# Recognizing a Hemerythrin-Domain Surface: A Case Study in Side-Chain Choice

The target is a hemerythrin domain-containing protein from Micrococcales, and the binder covers a broad, mostly helical face of it. At one end, Leu42, Pro47, Leu54 and Leu55 offer nonpolar surface. Met35, Leu62 and Leu65 continue it through the middle, and Tyr77, Leu92, Val93 and Leu96 lie toward the other end. Acidic residues, including Asp36, Asp43, Asp66, Glu73 and Asp81, are scattered among them, with Arg59 as a basic exception.

The binder is a 71-residue minibinder that meets this face with its second and third helices and the loops beside them. Structures and outcomes alike are computed, by comparing modelled complexes, and not measured. Each candidate alters the incumbent, the best design so far; at the outset, that is the starting design.

Target sequence: MYLEEEFLFPPIREAGLLMPVMVMIREHGALWQLMDALTELLDENDPADVDDELLSTCRALLDQLDQHNSKEEPIIYPHADADLDEQAAAHLVDFLESGRTPAGWVCEAAR

Starting binder: NKKKKKLKKKKEKQIKRAEKFVDPQRQDLINSMIRFIEKMDDDDSLEILELLAEIVKDMSKVYIYYKKKLQ

Structure prediction before any mutation:
Amino acid sequence: MYLEEEFLFPPIREAGLLMPVMVMIREHGALWQLMDALTELLDENDPADVDDELLSTCRALLDQLDQHNSKEEPIIYPHADADLDEQAAAHLVDFLESGRTPAGWVCEAAR
Amino acid sequence: NKKKKKLKKKKEKQIKRAEKFVDPQRQDLINSMIRFIEKMDDDDSLEILELLAEIVKDMSKVYIYYKKKLQ
Repeated sequence: MYLEEEFLFPPIREAGLLMPVMVMIREHGALWQLMDALTELLDENDPADVDDELLSTCRALLDQLDQHNSKEEPIIYPHADADLDEQAAAHLVDFLESGRTPAGWVCEAAR
Repeated sequence: NKKKKKLKKKKEKQIKRAEKFVDPQRQDLINSMIRFIEKMDDDDSLEILELLAEIVKDMSKVYIYYKKKLQ
């Protein structure tokens, strides 16, 4: 989520691809909420007593991730690959090599 | 015996995969998954282990794609 929102979405948006980026940002917010719910359930549950809420939350998150990725890969990735200039690509490389998502970062739609 | 060794090996593989991602985002969730998996015994459900593994894989796709593409 941070990689996309910091490095991929700005150049794609500047190039005019607005609606797909808006959809991705909204879906990041939904994923964020499911990730919060799963984190809490994992911390509260014992593996010996896995309940239906934990399993259904896992399945909901996985279903949302699958749907999100199935749109992002054929739409966002090709546009990002076309619209990242040399400087923007170098910044992404620096992040991939030695960067980390900033402490306390929250996706745009969950702020 | 053989089933127990296979489960233990599968758990160790999932923990190592989760720890390998330098910045998989939502490190709090990843840490919660690792702590949960570390508490699992031989008799515990394989379904939750498989679901967690698929979630980590799907969370990491964009990171893995660009790491391969740009490096």

## 1. Asp23 and Asp58

This candidate puts threonine in place of Asp23 and tyrosine in place of Asp58. In the binder's loop, Asp23 touches target Phe95 and hydrogen-bonds to Thr101. On helix 3, Asp58 rests on Leu65, close to the like-charged Asp66, while its backbone bonds to Asn69.

Carrying both changes, the complex is predicted to be about as stable as the incumbent, which stays. Tyr58 gains contact with Leu62 and a hydrogen bond to Asp66, but Thr23 scarcely reaches Thr101. Gain and loss may offset each other.

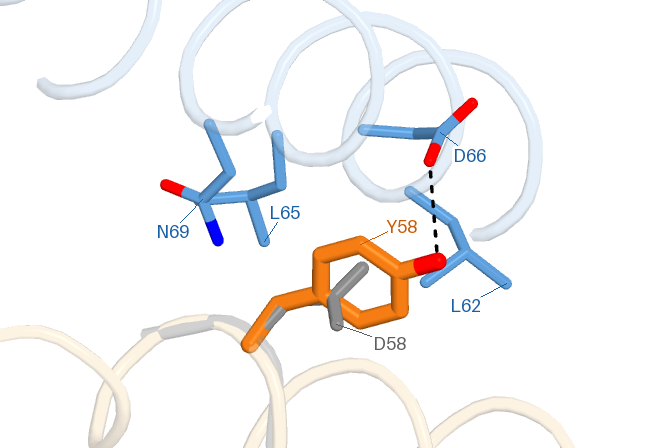
Tyrosine in place of binder Asp58, near target Leu62, Leu65, Asp66 and Asn69; old side chain gray, new one orange, target residues blue. Here and below, any dashes link polar atoms that lie close in one sampled model; only those that persist from model to model count as bonds in the text.

## 2. Asp58 and Leu70

Here valine takes the place of Asp58, and lysine the place of Leu70, which lies near the end of helix 3 against target Leu92 and Val93.

For this pair, predicted affinity falls relative to the incumbent, which is retained. Val58 touches Leu62 and Leu65 and keeps the backbone bond to Asn69. Lys70 reaches only Val93; a charged side chain probably suits that nonpolar patch poorly.

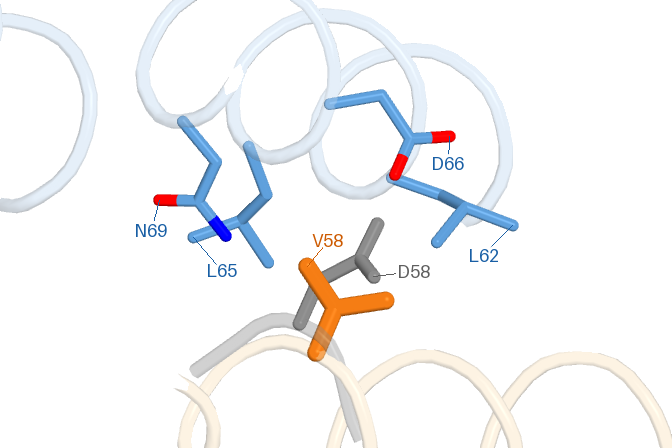
Valine in place of binder Asp58, with target Leu62, Leu65, Asp66 and Asn69.

## 3. Leu29 and Arg35

Glycine replaces Leu29, and glutamate replaces Arg35, both on helix 2. Leu29 packs against target Met35, Leu38 and Thr39; Arg35 forms a salt bridge with Asp43.

The altered binder is expected to attach less firmly, so the incumbent stands. Gly29 only grazes Thr39 and Leu42, and Glu35 has no steady partner. Losing leucine's nonpolar bulk is a likely cost, though the charge reversal may contribute.

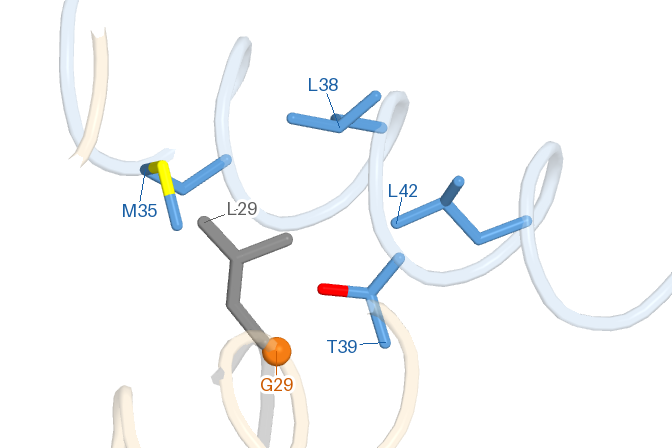
Glycine in place of binder Leu29, with target Met35, Leu38, Thr39 and Leu42.

## 4. Met40, Ile55, Asp58 and Tyr63

Four changes arrive together: threonine in place of Met40, tryptophan in place of Ile55, and valine in place of both Asp58 and Tyr63. Met40 touches target Pro47, Ile55 packs on Cys58, Leu61 and Leu62, and Tyr63 lies on Leu96.

With these in place, predicted binding falls, and the incumbent remains. Thr40 keeps Pro47, and Trp55 trades Cys58 for Met35. Val58 loses the backbone bond to Asn69, while Val63 makes only slight contact with Leu3 and Leu96. The smaller side chain at 63 may matter, but the changes are not separated.

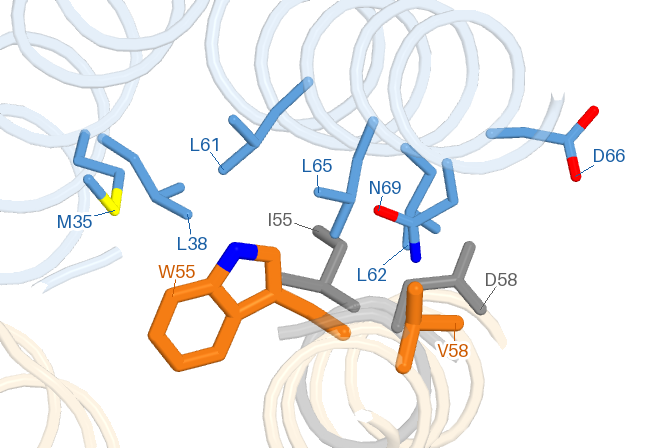
Tryptophan in place of binder Ile55 and valine in place of Asp58, near target Met35, Leu38, Leu61, Leu62, Leu65, Asp66 and Asn69.

## 5. Leu29 and Leu52

Glutamate replaces two leucines: Leu29, set against target Met35, Leu38 and Thr39, and Leu52 on helix 3, which touches Leu42.

The pair is predicted to weaken the complex, leaving the incumbent in place. Glu29 still touches Met35 and Leu38 and hydrogen-bonds to both the side chain and backbone of Thr39, yet Glu52 hardly meets Leu42. The new polar contacts probably do not repay placing two charges on largely nonpolar surface.

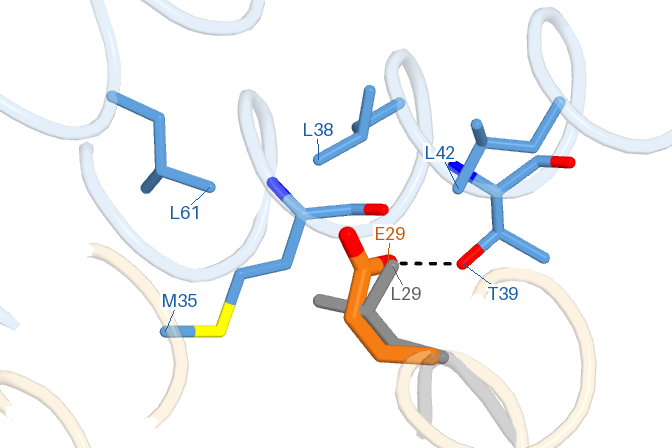
Glutamate in place of binder Leu29, with target Met35, Leu38, Thr39, Leu42 and Leu61.

## 6. Asp44, Glu47, Leu52 and Met59

Leucine replaces Asp44 and Glu47, valine replaces Leu52, and glutamine replaces Met59. Asp44 touches target Pro47; Glu47 packs on Leu55 and forms a salt bridge with Arg59; Leu52 meets Leu42; Met59 lies on Met35 and Leu65.

The set is classed as affinity-reducing by prediction, and the incumbent stays. Leu44 turns to Leu55 and Leu47 to Cys58 and Arg59, without a salt bridge. Val52 and Gln59 hold no steady contact, so lost nonpolar packing is one plausible cause.

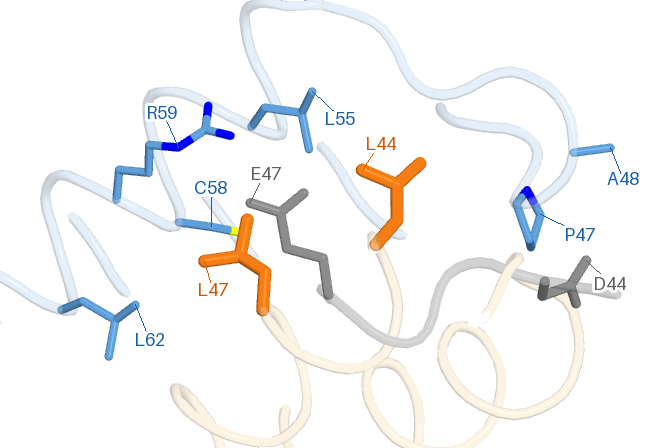
Leucine in place of binder Asp44 and Glu47, near target Pro47, Ala48, Leu55, Cys58, Arg59 and Leu62.

## 7. Gln25, Arg26, Asp58 and Val62

Lysine replaces Gln25, glutamine replaces Arg26, alanine replaces Asp58, and threonine replaces Val62. Gln25 touches target Met1 and bonds to the backbone of Met1 and Tyr2. Arg26 packs on Trp32 and Met35 and pairs with Asp36. Asp58 sits close to Asp66, and Val62 rests on Glu4 and Tyr77.

The complex appears more stable than the incumbent in the model, so this candidate becomes the new incumbent. Lys25 takes over the salt bridge with Asp36 and touches Met1, Trp32 and Met35; Gln26 keeps Met35. Ala58 retains Leu65 and the backbone bond to Asn69, and Thr62 adds hydrogen bonds to Glu4, Glu72 and Tyr77. Removing the acid beside Asp66 may help, but no single change can be credited.

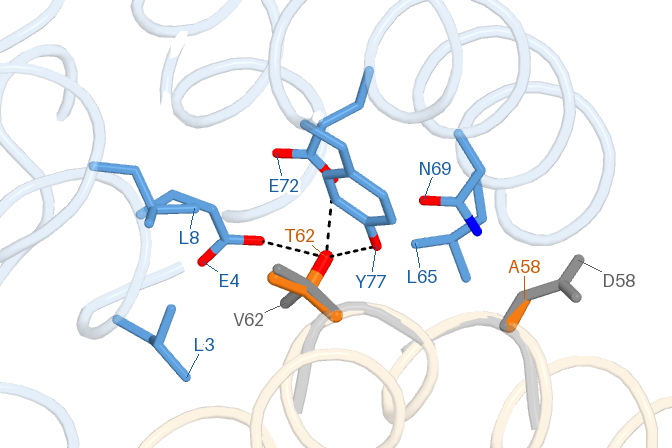
Alanine in place of binder Asp58 and threonine in place of Val62, near target Leu3, Glu4, Leu8, Leu65, Asn69, Glu72 and Tyr77.

## 8. Gln26, Asp28, Ser32 and Leu51

Arginine replaces Gln26, and glutamate replaces Asp28, Ser32 and Leu51. Gln26 touches target Met35, and Asp28 barely meets Thr39. Ser32 packs on Thr39 and Leu42 and bonds to Asp43, while Leu51 lies on Cys58 and Arg59.

Predicted affinity falls, and the incumbent holds. Arg26 touches Met1 and Met35, and Glu51 pairs with Arg59. However, Glu28 comes near Asp36 and Glu32 near Asp43; this repulsion between like charges may outweigh the new pairing.

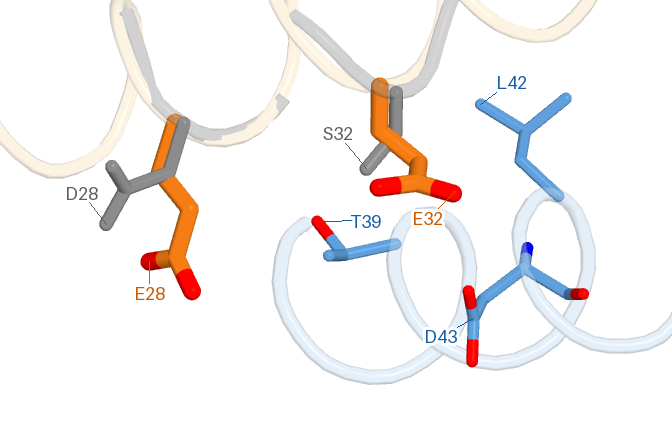
Glutamate in place of binder Asp28 and Ser32, with target Thr39, Leu42 and Asp43.

## 9. Lys25, Leu29, Glu47 and Lys69

Leucine replaces Lys25 and Glu47, glutamine replaces Leu29, and asparagine replaces Lys69. Three salt bridges are at stake: Lys25 with target Asp36, Glu47 with Arg59, and Lys69 with Asp81. Leu29 supplies packing on Met35, Leu38 and Thr39.

The binder is expected to attach far less firmly, and the incumbent is kept. Leu25 retains only a backbone bond to Thr101, Gln29 touches Met35 and bonds to Asp36, Leu47 keeps Leu55, and Asn69 finds no steady partner. Losing all three charge pairs together is a probable contributor.

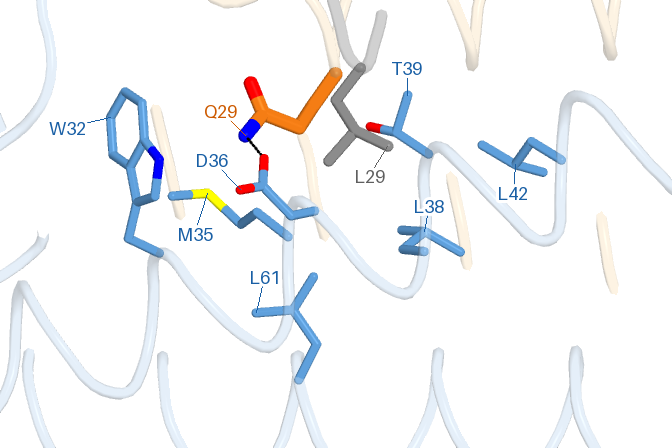
Glutamine in place of binder Leu29, near target Trp32, Met35, Asp36, Leu38, Thr39, Leu42 and Leu61.

## 10. Gln26, Leu29, Tyr65 and Leu70

Glutamate replaces Gln26, serine replaces Leu29, proline replaces Tyr65, and phenylalanine replaces Leu70. Gln26 and Leu29 both touch target Met35, Tyr65 packs on Tyr77 and bonds to Asp81, and Leu70 lies on Leu92 and Val93.

With this set in place, predicted binding falls sharply; the incumbent remains. Glu26 and Ser29 keep only Met35, and Pro65 has no steady contact. Phe70 keeps its partners and adds Leu96. Proline tends to disrupt helices, a likely liability at position 65.

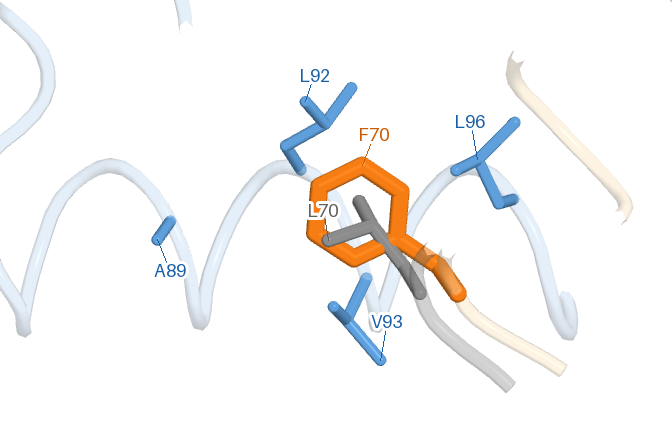
Phenylalanine in place of binder Leu70, with target Ala89, Leu92, Val93 and Leu96.

## 11. Lys25, Leu52, Tyr65 and Tyr66

Asparagine replaces Lys25, proline replaces Leu52, lysine replaces Tyr65, and glutamine replaces Tyr66. Lys25 pairs with target Asp36, Leu52 touches Leu42, and Tyr65 lies on Tyr77. Tyr66 spans Leu8, Tyr77 and Leu92. Both tyrosines also bond to Asp81.

The changes are predicted to weaken the complex, so the incumbent stays. Asn25 keeps only Trp32, Pro52 lacks steady contact, Lys65 retains Tyr77, and Gln66 reaches only Leu96. Losing the broad aromatic side chain at 66 is one plausible cause among several.

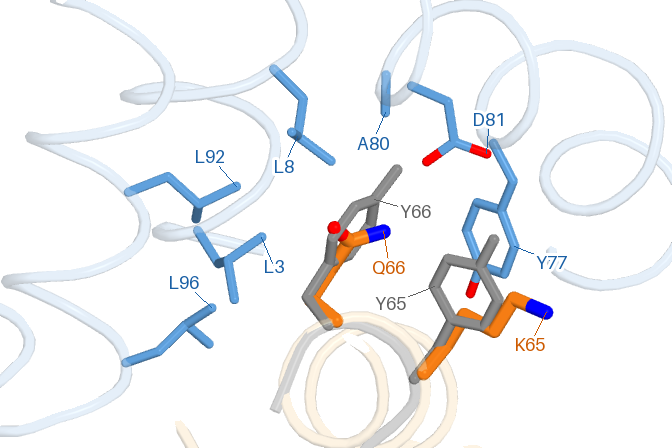
Lysine in place of binder Tyr65 and glutamine in place of Tyr66, near target Leu3, Leu8, Tyr77, Ala80, Asp81, Leu92 and Leu96.

## 12. Glu47 and Leu51

Tyrosine replaces Glu47, which touches target Leu55 and pairs with Arg59. Histidine replaces Leu51, which packs on Cys58 and Arg59.

The predicted class is affinity-neutral, and the incumbent is unchanged. Tyr47 keeps Leu55 and hydrogen-bonds to Arg59, while His51 retains Cys58. A preserved polar link to Arg59 may explain the tolerance.

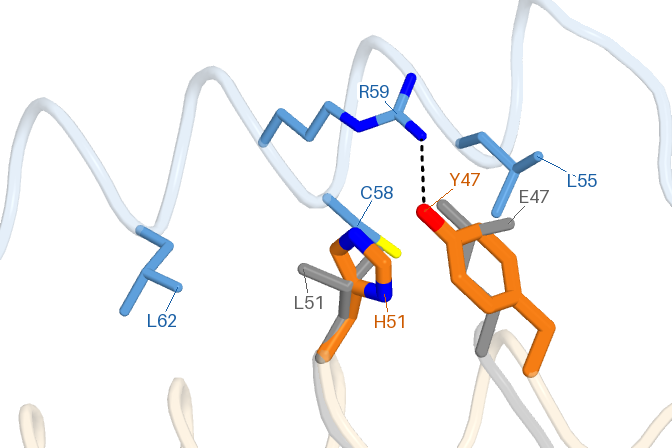
Tyrosine in place of binder Glu47 and histidine in place of Leu51, with target Leu55, Cys58, Arg59 and Leu62.

## 13. Asp23, Glu47, Met59 and Lys61

Methionine replaces Asp23, leucine replaces Glu47, alanine replaces Met59, and histidine replaces Lys61. Asp23 now bonds to the backbone of target Met1 and Tyr2. Glu47 pairs with Arg59, Met59 packs on Met35 and Leu65, and Lys61 pairs with Glu73.

The complex appears less stable in the model, and the incumbent stands. Met23 touches Met1 and Thr101, Leu47 keeps Leu55, Ala59 keeps only Leu65, and His61 contacts Asn69, Glu73 and Tyr77. The lost polar links and reduced packing at 59 could each contribute.

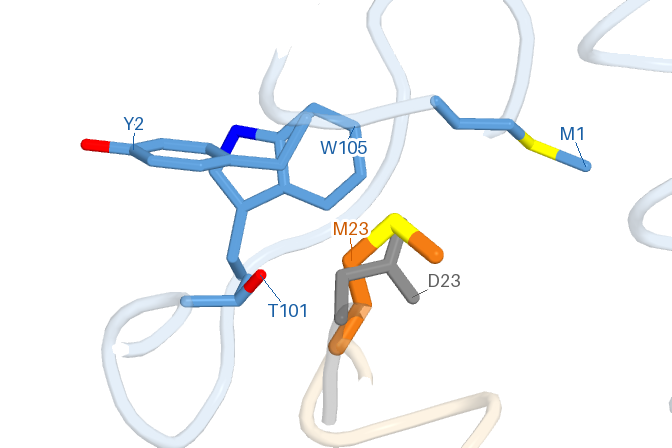
Methionine in place of binder Asp23, with target Met1, Tyr2, Thr101 and Trp105.

## 14. Pro24 and Leu70

Valine replaces Pro24, which touches target Thr101 at the start of helix 2. Tyrosine replaces Leu70, which lies on Leu92 and Val93.

Predicted affinity rises, and this candidate becomes the incumbent. Val24 keeps Thr101, while Tyr70 packs on Ala89 and Val93. Contacts change too little to explain the gain clearly, and the two changes are not separated.

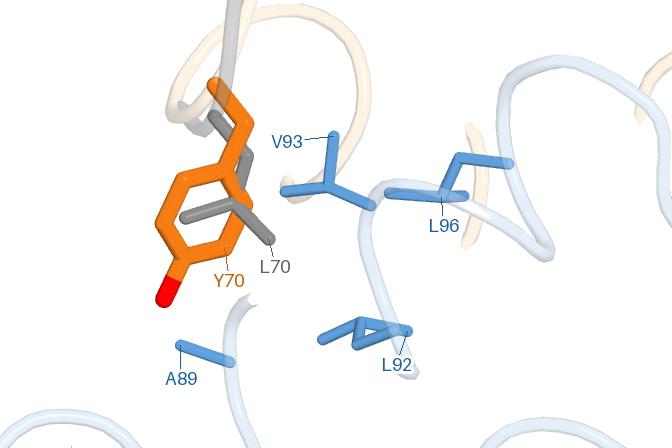
Tyrosine in place of binder Leu70, with target Ala89, Leu92, Val93 and Leu96.

## 15. Lys25 and Lys67

Tryptophan replaces Lys25, which touches target Met1, Trp32 and Met35 and pairs with Asp36. Valine replaces Lys67, which hydrogen-bonds to the backbone of Leu96.

The binder is expected to hold less firmly, so the incumbent remains. Trp25 packs on Met1, Leu31, Met35 and Leu65, but Val67 only brushes Leu96. The extra aromatic surface probably does not make up for the lost polar links.

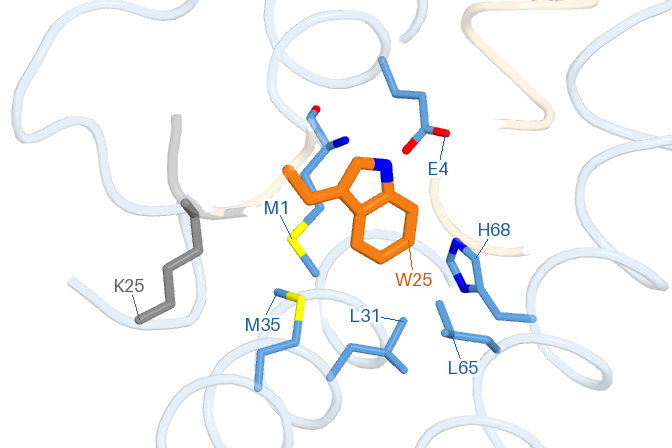
Tryptophan in place of binder Lys25, with the old binder laid onto the new pose, near target Met1, Glu4, Leu31, Met35, Leu65 and His68.

## 16. Leu29, Phe36, Glu47 and Tyr66

Glycine replaces Leu29, glutamate replaces Phe36, glutamine replaces Glu47, and phenylalanine replaces Tyr66. Leu29 packs on target Met35, Leu38 and Thr39, and Phe36 on Leu42, Asn45, Asp46, Pro47 and Leu54. Glu47 pairs with Arg59; Tyr66 bonds to Asp81 amid nonpolar neighbors.

Predicted binding falls far below that of the incumbent, which stays. Gly29 has no steady contact, Glu36 barely reaches Pro47, and Gln47 keeps only Leu55. Phe66 preserves the packing but not the bond to Asp81. The loss of two large nonpolar side chains on helix 2 is a likely major cost.

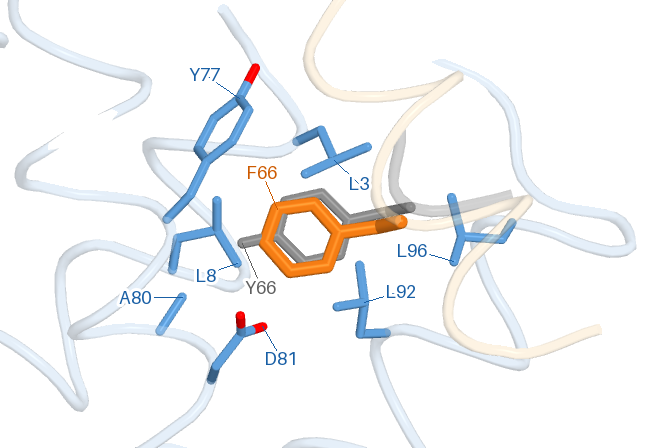
Phenylalanine in place of binder Tyr66, near target Leu3, Leu8, Tyr77, Ala80, Asp81, Leu92 and Leu96.

## 17. Arg35, Ile55, Tyr63 and Lys69

Tyrosine replaces Arg35, phenylalanine replaces Ile55, tryptophan replaces Tyr63, and arginine replaces Lys69. Arg35 pairs with target Asp43 and Lys69 with Asp81. Ile55 packs on Cys58, Leu61 and Leu62; Tyr63 on Leu3, Phe95 and Leu96.

The complex is predicted to be essentially unchanged in strength, and the incumbent is retained. Tyr35 has no steady contact, but Phe55 adds Leu38, Trp63 keeps all its partners, and Arg69 preserves the salt bridge. Similar chemistry at the last three positions may explain the balance.

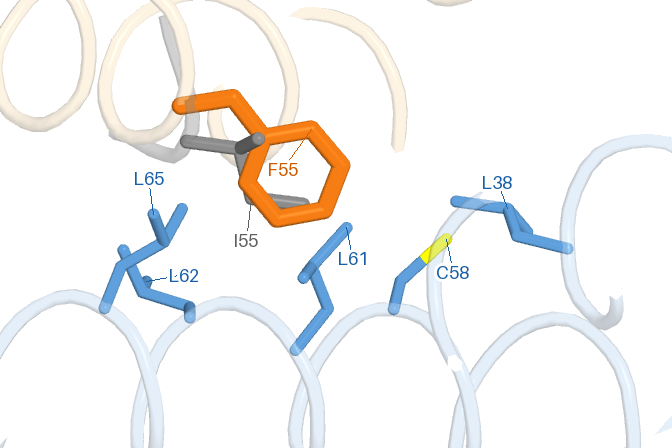
Phenylalanine in place of binder Ile55, with target Leu38, Cys58, Leu61, Leu62 and Leu65.

## 18. Arg35 and Ile48

Lysine replaces Arg35, which pairs with target Asp43, and tryptophan replaces Ile48, which packs on Leu54 and Leu55.

The modelled affinity stays about level, and so does the choice of incumbent. Lys35 makes no steady contact; Trp48 turns to Pro47 and Val50. One nonpolar footing seems to substitute for another.

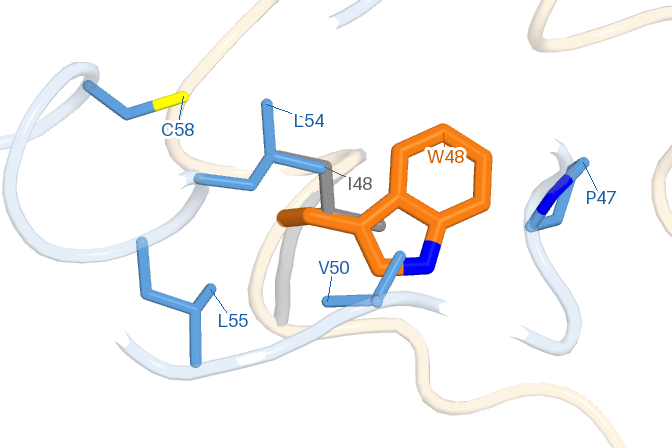
Tryptophan in place of binder Ile48, near target Pro47, Val50, Leu54, Leu55 and Cys58.

## 19. Asp23, Ser32, Glu47 and Tyr65

Glutamate replaces Asp23, tyrosine replaces Ser32, methionine replaces Glu47, and arginine replaces Tyr65. Asp23 bonds to the backbone of target Met1 and Tyr2, Ser32 and Tyr65 bond to Asp43 and Asp81 respectively, and Glu47 pairs with Arg59.

The set is classed as affinity-reducing by prediction; the incumbent stays. Glu23 barely meets Thr101, despite keeping the charge. Tyr32 touches Thr39, Leu42 and Asp43, Met47 keeps Leu55, and Arg65 forms a salt bridge with Asp81. The lost bonds at 23 and 47 may outweigh that pairing.

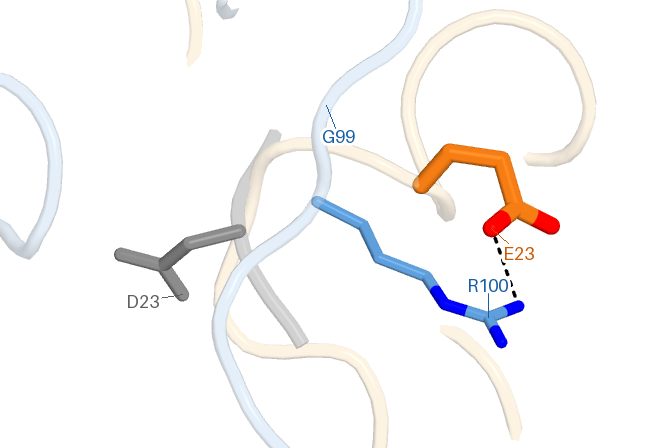
Glutamate in place of binder Asp23, with the old binder laid onto the new pose, near target Gly99 and Arg100.

## The design that stands

The overall best is the candidate with Val24 and Tyr70, built on the earlier Lys25, Gln26, Ala58 and Thr62. It is predicted to bind better than the starting design.

Final binder: NKKKKKLKKKKEKQIKRAEKFVDVKQQDLINSMIRFIEKMDDDDSLEILELLAEIVKAMSKTYIYYKKKYQ

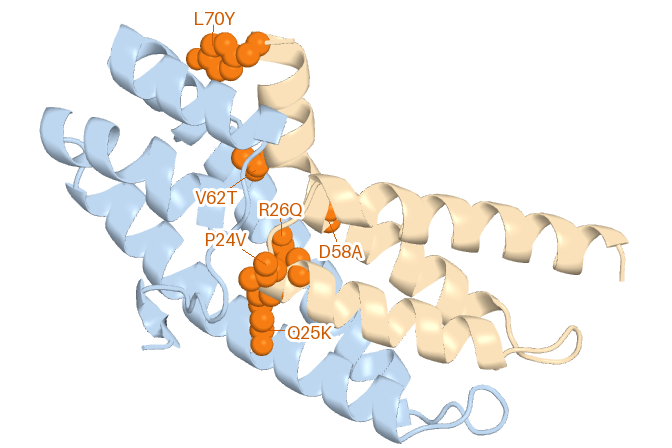
The whole final complex, with the target pale blue, the binder pale orange, and side chains that differ from the start shown as orange spheres.

## What this target wants from a binder

The predictions favor a nonpolar spine. Leu29 and Phe36 on helix 2, and Leu52 and Met59 on helix 3, are best kept: every replacement tried there sits in a losing set, though always alongside other changes. Positions 48 and 55 are more forgiving, with tryptophan tolerated at 48 and phenylalanine at 55.

Around that spine, charge should complement the target. Lys25 facing Asp36 and a basic residue at 69 facing Asp81 are favored. At 47, glutamate or tyrosine can engage Arg59, whereas leucine, methionine and glutamine appear only in losing sets. Arg35 seems less essential, since tyrosine and lysine there are tolerated without steady contact.

Toward the far end of helix 3, Tyr65 and Tyr66 combine packing with bonds to Asp81, and an aromatic residue suits 63. Position 70 favors tyrosine over leucine in the winning pair, while lysine fares poorly in its set. Alanine at 58 and threonine at 62 belong to a winning set, but their separate contributions remain unknown.

What to avoid is added acid near Asp36 or Asp43, charge on the nonpolar spine, and proline within helix 3. These are leanings from predictions, often from changes made together, and whether any of these designs binds is still unknown.